Side-chain changes in a nanobody against a Coprobacillus heme-binding protein

The starting design was a 121-residue nanobody whose three CDR loops sat against a largely hydrophobic face of a heme-binding protein from Coprobacillus cateniformis.

Target: MDYIQSHQLKSVGVRIVYKGLVIFQYLMDGKSEDIWLKRKERTVIESGHSSYYTFLHQDQYSTWIDNDNYTLGGGGFPITENQQVVGAICISGLKHDEDHQLIVEILRKLLKEDHL

Starting nanobody: EVQLVESGGGLVQPGGSLRLSCAASGSGSNPILEAWYRQAPGKGRELVAGIFALGIIIYADSVKGRFTISRDNAKNTLYLQMNSLRPEDTAVYYCAFLLHNPHGDTVTLYWGQGTLVTVSS

The predicted pose of the binder on its target:
Amino acid sequence: MDYIQSHQLKSVGVRIVYKGLVIFQYLMDGKSEDIWLKRKERTVIESGHSSYYTFLHQDQYSTWIDNDNYTLGGGGFPITENQQVVGAICISGLKHDEDHQLIVEILRKLLKEDHL
Amino acid sequence: EVQLVESGGGLVQPGGSLRLSCAASGSGSNPILEAWYRQAPGKGRELVAGIFALGIIIYADSVKGRFTISRDNAKNTLYLQMNSLRPEDTAVYYCAFLLHNPHGDTVTLYWGQGTLVTVSS
């Protein structure tokens, strides 16, 4: 709980994409874009997995290492319909494992607090 | 299954107010994102206002100060209070909820059917 709240400072950007449409974007002061959010989005959409998964399985994504269009690191999470990835939730601004953990803690919090 | 039902749209004169409601049923979890979008004829769908998990609220610049998004957790209902309405606010308004699937690492976006708001000068 405190970890998630302490990491929601101004340094965090959020981007949510659904079937090619940016449905939500929250950017740092003065920015009109965040290339790391776009790289995480592409990594999730093209891998079909979280961007943290691609970090853990780098040998399967070797052509994406050092490629400016991707990022093999946490902070991207898939949105699915009918077992197909159709979008992504992307968080940027922290270390890559912390970006991933923030998404996971948000998901875990929502499940644990449901209807209690 | 999750269903979203919008209401509150209609015809209103410029300067008037409307309150949109989005009643959610069938959800087992709190939304990651709950938001209002609108789509005018011949244009793309745009975010109007949204609540991202843990209380981050965003408004489109064109509605800031005139529209207020809110949630009634007891009724599982999302609201959009629209004041000082203008002809350019004319659109079909959609609510959307991004919800975590019960089976782990995936989420699903649910859309309502839309409600028409017409601001006629």

Residues are numbered sequentially along each chain, not by an antibody scheme. The nanobody's CDR1 and CDR2 covered the target's strand residues Ile16 and Phe24 and reached helical Ile106 and Leu110. CDR3 ran alongside the target's Ile79 and Thr80, while framework residues rested on its Tyr18 and Ile23. All structures and shifts in binding described here were computed, and none was checked by experiment.

Pro31Trp, in CDR1, left predicted affinity about where it was. Like the proline, the tryptophan only grazed the target's Leu110, so the large ring found no new surface. The starting design remained the current lead.

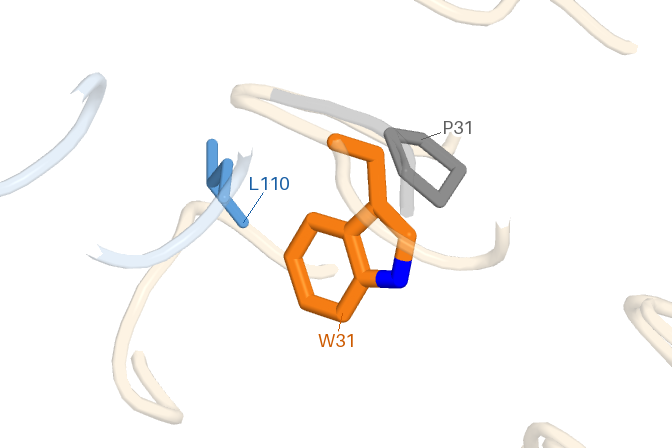
Pro31Trp beside target Leu110, with the old side chain gray, the new one orange and target residues blue. The close-ups each come from a single predicted structure, whose polar contacts are dashed; the text goes by what most predictions agree on, which may be fewer bonds.

Thr108Ile, in CDR3, raised predicted affinity and became the current lead. Threonine had brushed the target's Thr80 and Glu81, and isoleucine just as lightly touched Ile79 and Thr80, but the nanobody's neighboring Val107 gained packing against target Phe77. The benefit may have been indirect, with the strand-favoring isoleucine settling this stretch of the loop.

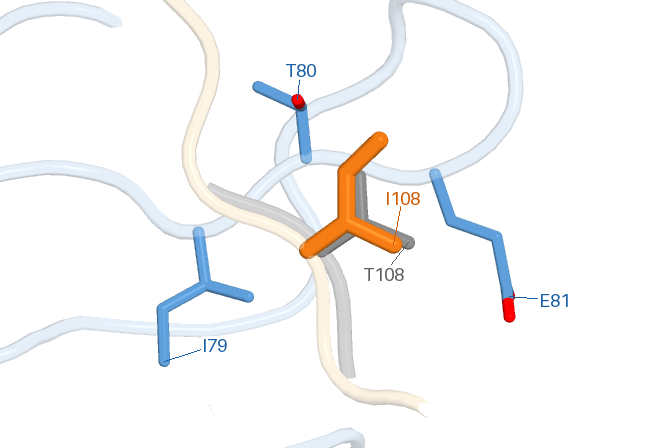
Thr108Ile with target Ile79, Thr80 and Glu81.

Gly28Asn/Asp105Trp was less likely to bind, by the model, and was dropped. Neither residue had held a steady contact before, and Asn28 in CDR1 still had none. Trp105 in CDR3 reached the target's Phe77 and Leu107, but the nanobody's Ile32 and Val107 both lost target Ile89. The new packing may have come at the expense of the old, though neither change was tested alone.

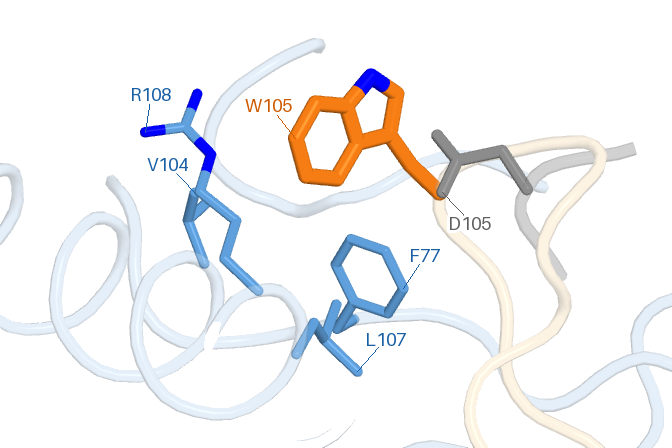
Asp105Trp near target Phe77 and Leu107, with the old binder laid onto the new pose.

Phe52Val, in CDR2, lowered predicted affinity sharply and was rejected. The phenylalanine had lain among the target's Val14, Ile16, Phe24 and Ile106, and with valine the nanobody could not be placed reliably. Valine is hydrophobic too, but was probably too short to span that patch.

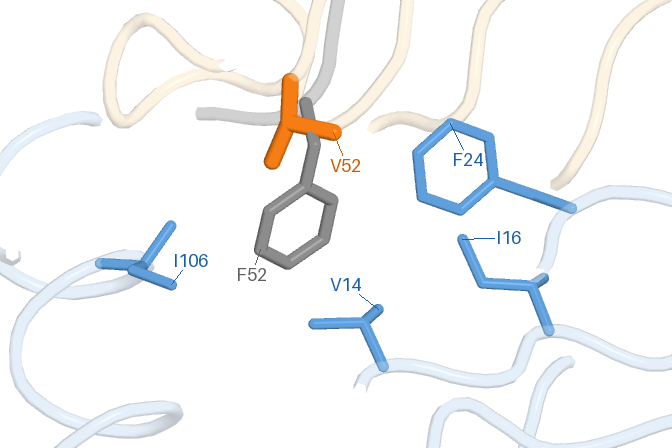
Phe52Val with target Val14, Ile16, Phe24 and Ile106.

With Gly28Phe/Leu109His, the model made binding far less likely, and the lead stood. No dependable pose emerged. Gly28 had made no steady contact, whereas Leu109 in CDR3 had rested on the target's Tyr18 and Ile23. A polar histidine would plausibly suit that surface poorly, but the phenylalanine may have contributed.

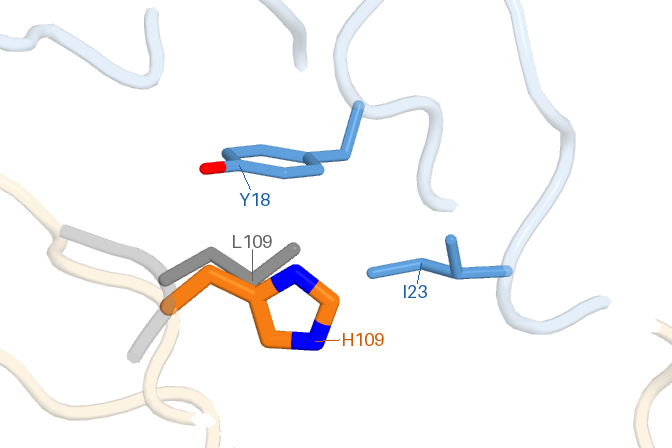
Leu109His with target Tyr18 and Ile23.

Val107Leu, in CDR3, gave a higher predicted affinity and was carried forward. Leucine kept valine's contacts with the target's Phe77, Ile79 and Ile89 and also reached the target's own Leu107. Its backbone now hydrogen-bonded to target Pro78 as well as Thr80. CDR1 shifted too, with Ser29 meeting target Leu111 and Asn30 forming a backbone hydrogen bond to Leu110, although a few contacts elsewhere were lost. The longer side chain seemed to fill this hydrophobic site better.

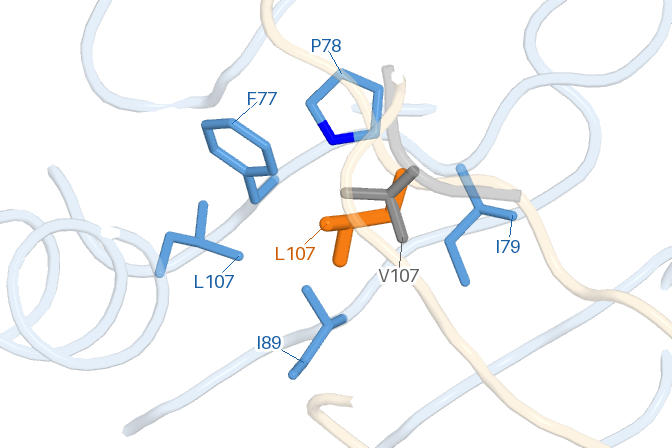
Val107Leu with target Phe77, Pro78, Ile79, Ile89 and Leu107.

Ser29Arg/Asn30Arg made no clear difference to predicted affinity and was not kept. Arg29 still lay against the target's Leu111 and added Asp114. Arg30 formed a salt bridge with target Glu113 but gave up the backbone bond to Leu110. Exposed charge pairs compete with water, which may explain the lack of gain.

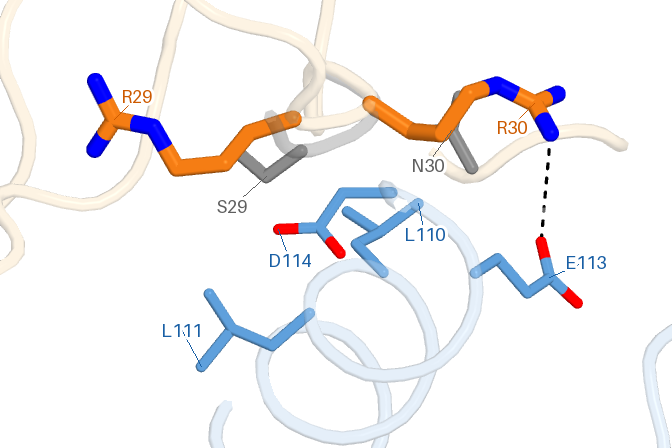
Ser29Arg/Asn30Arg with target Leu110, Leu111, Glu113 and Asp114.

Predicted affinity fell steeply with Leu109Ala, which was discarded. Alanine still touched the target's Tyr18 but could not reach Ile23, and the backbone bond from the nanobody's Asn30 also disappeared. Together with the histidine mutant, this suggested that the position needed both reach and hydrophobicity.

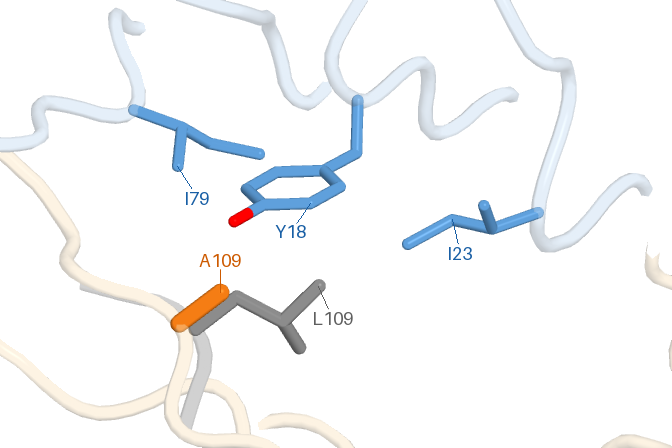
Leu109Ala with target Tyr18, Ile23 and Ile79.

Ser29Phe/Phe52Val was less likely to bind than the current lead, by the model, and was set aside. In the lead, Phe52 touched the target's Leu9, Val14, Ile16, Phe24 and Ile89; valine retained only Phe24. Phe29 lost the serine's contact with target Leu111. New packing by the nanobody's Ala53 and Leu54 evidently did not compensate. The earlier single mutant made valine the likelier cause.

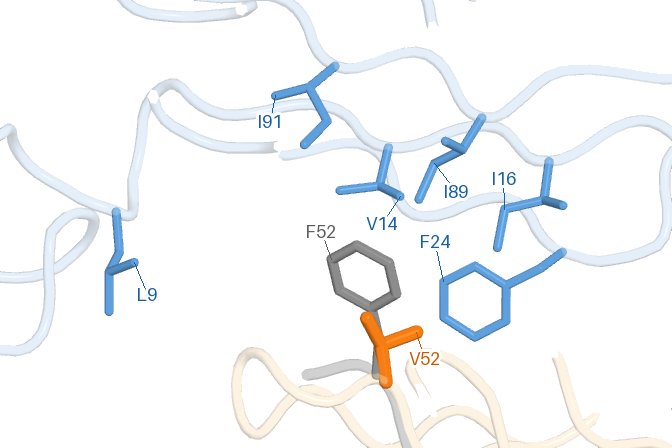
Phe52Val with target Leu9, Val14, Ile16, Phe24 and Ile89.

Gly55Arg/Ile58Lys, both in CDR2, produced a much higher predicted affinity and became the current lead. Where glycine had made no steady contact, Arg55 hydrogen-bonded to the target's Ser6 and the backbone of Met1. Lys58 kept isoleucine's packing on target Phe24 and traded Tyr26 for a hydrogen bond to the Gln25 backbone. In CDR1, Gly28 gained a backbone bond to target Lys112. Long side chains with polar tips seemed to suit the rim of the hydrophobic patch, though the credit could not be divided between the two.

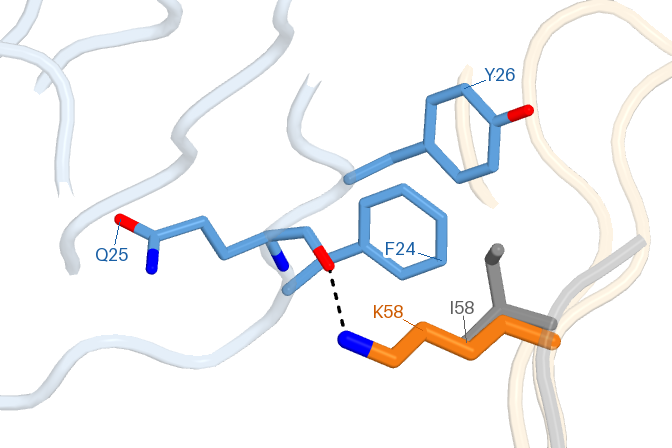
Ile58Lys with target Phe24, Gln25 and Tyr26.

After Asn30Gln, predicted affinity was essentially unchanged, so the lead stayed. Glutamine preserved both the packing and the backbone bond with the target's Leu110, neither of which apparently depended on amide length. The nanobody's Gly28 lost its bond to target Lys112 without evident cost.

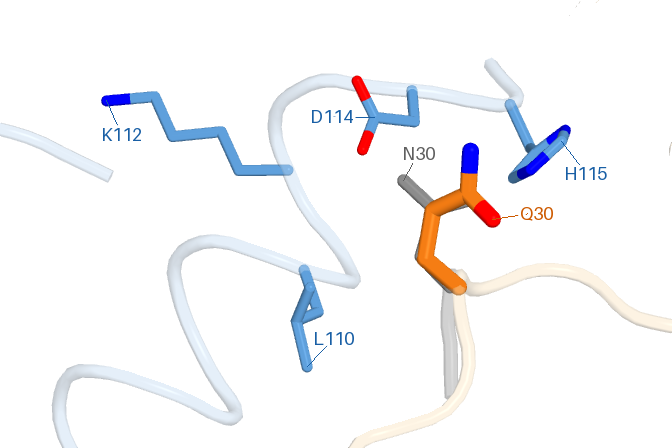
Asn30Gln with target Leu110 and Lys112.

Leu33Gly/Leu107Pro was far less likely to bind, by the model, and was rejected. Its placement on the target was uncertain. Glycine removed the CDR1 side chain that had covered target Ile16 and Phe24. Proline shortened the contact with target Phe77, Ile79 and Ile89 that leucine could offer, and it lacks an amide hydrogen for backbone pairing. Either change could have been enough.

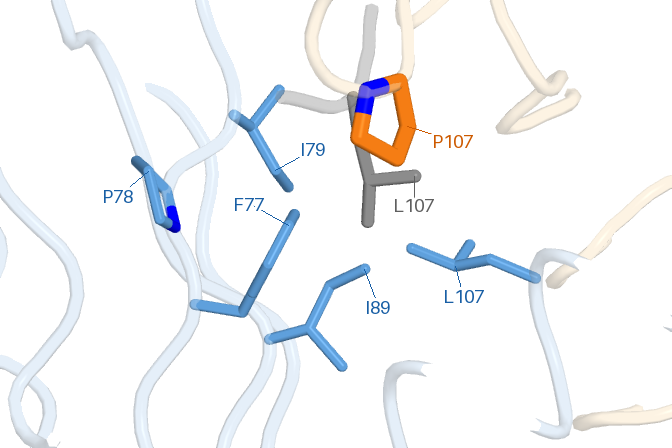
Leu107Pro with target Phe77, Pro78, Ile79, Ile89 and Leu107.

His100Arg, in CDR3, lowered predicted affinity and was not adopted. Histidine had rested on the target's Leu107, while arginine held no steady contact, and the nanobody's Arg55 lost its bond to target Ser6. A compact ring probably fitted beside that leucine better than a long, charged chain.

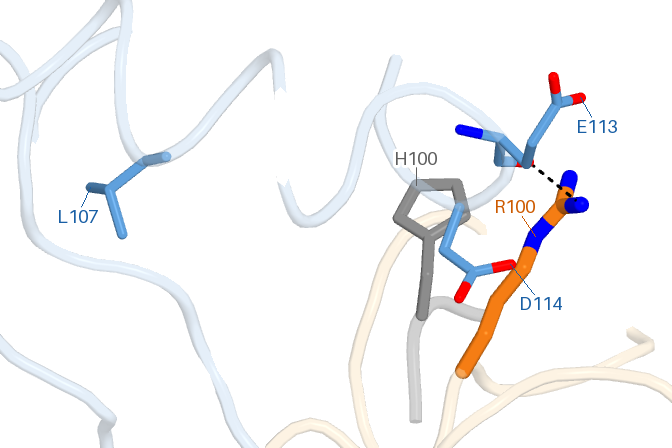
His100Arg with target Leu107, Glu113 and Asp114.

Predicted affinity was lower with Asn30Ile/Asn101Asp, and the lead was retained. Ile30 kept the packing on the target's Leu110 but lost the backbone bond, and Asp101 in CDR3 lost asparagine's faint touch on target Thr80. Arg30 had shed the same bond without penalty, so the contacts did not fully explain this result.

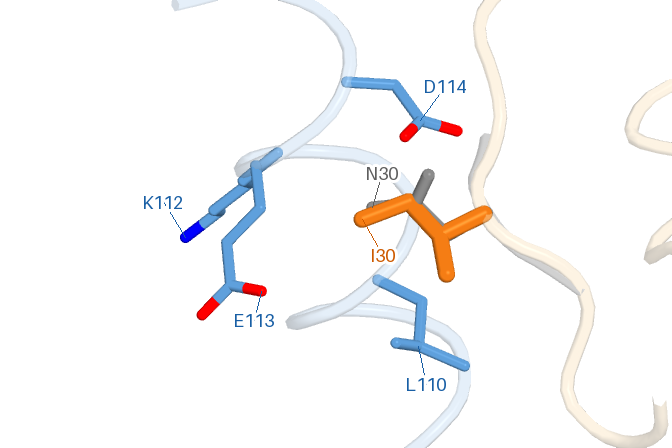
Asn30Ile with target Leu110, Lys112, Glu113 and Asp114.

Asn30Tyr was about as likely to bind as the current lead, by the model, and did not replace it. Tyrosine maintained both interactions with the target's Leu110 and added packing on Lys112. Contact with a flexible loop lysine was apparently worth little.

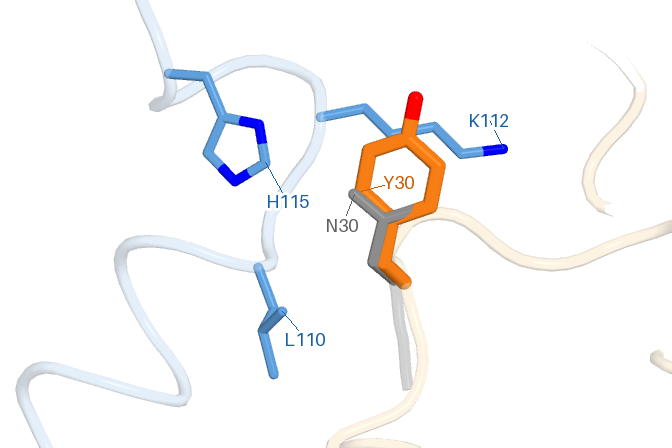
Asn30Tyr with target Leu110, Lys112 and His115.

Gly28Trp reduced predicted affinity and was dropped. Tryptophan reached the target's terminal Leu116, but the backbone bonds from position 28 to target Lys112 and from Asn30 to target Leu110 both went. Glycine may have allowed a loop shape that larger residues could not, consistent with the asparagine and phenylalanine double mutants.

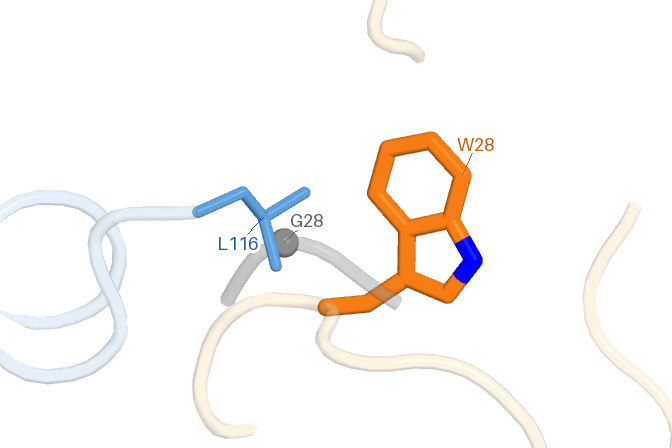
Gly28Trp with target Leu116.

Leu33Pro brought a large fall in predicted affinity and was discarded. Leucine had covered the target's Ile16 and Phe24, and with proline no trustworthy complex was found. As with glycine here, lost hydrophobic reach was a plausible cause, and a disturbed backbone may have added to it.

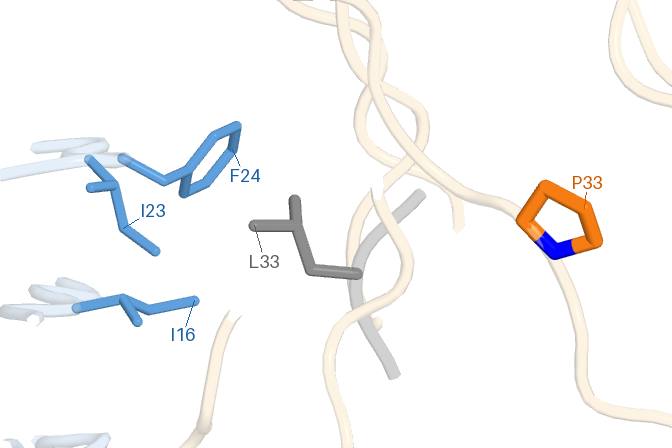
Leu33Pro near target Ile16, Ile23 and Phe24, with the variant laid onto the earlier design's pose.

The best design overall carried Gly55Arg/Ile58Lys/Val107Leu/Thr108Ile. Its modelled interface was confident, and its predicted affinity was much higher than that of the start.

Final nanobody: EVQLVESGGGLVQPGGSLRLSCAASGSGSNPILEAWYRQAPGKGRELVAGIFALRIIKYADSVKGRFTISRDNAKNTLYLQMNSLRPEDTAVYYCAFLLHNPHGDTLILYWGQGTLVTVSS

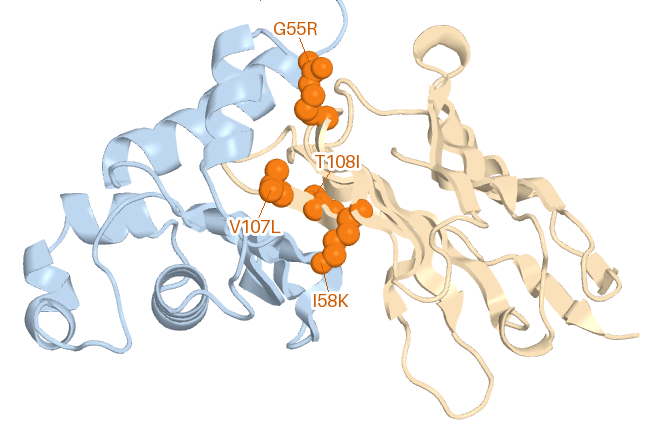
The final complex, target pale blue and binder pale orange, with side chains that differ from the start as orange spheres.

The predictions favored a binder that covered this target's hydrophobic strands with full-sized nonpolar side chains: Phe52 and Leu33 over target Ile16 and Phe24, and Leu109 over target Tyr18 and Ile23. They preferred leucine at binder position 107, filling the site by target Phe77, Ile79 and Ile89 while pairing backbones with Pro78 and Thr80, and isoleucine next door at 108. At the rim, they favored the Arg55 and Lys58 pair, donating hydrogen bonds to target Met1, Ser6 and Gln25. The binder's Gly28 and His100 were best left alone, while position 30 accepted several side chains and position 31 took tryptophan, neither with any gain. The things to avoid were shrinking the hydrophobic anchors, putting proline or polar residues in their place, and adding aromatic bulk at the edges merely to make another contact.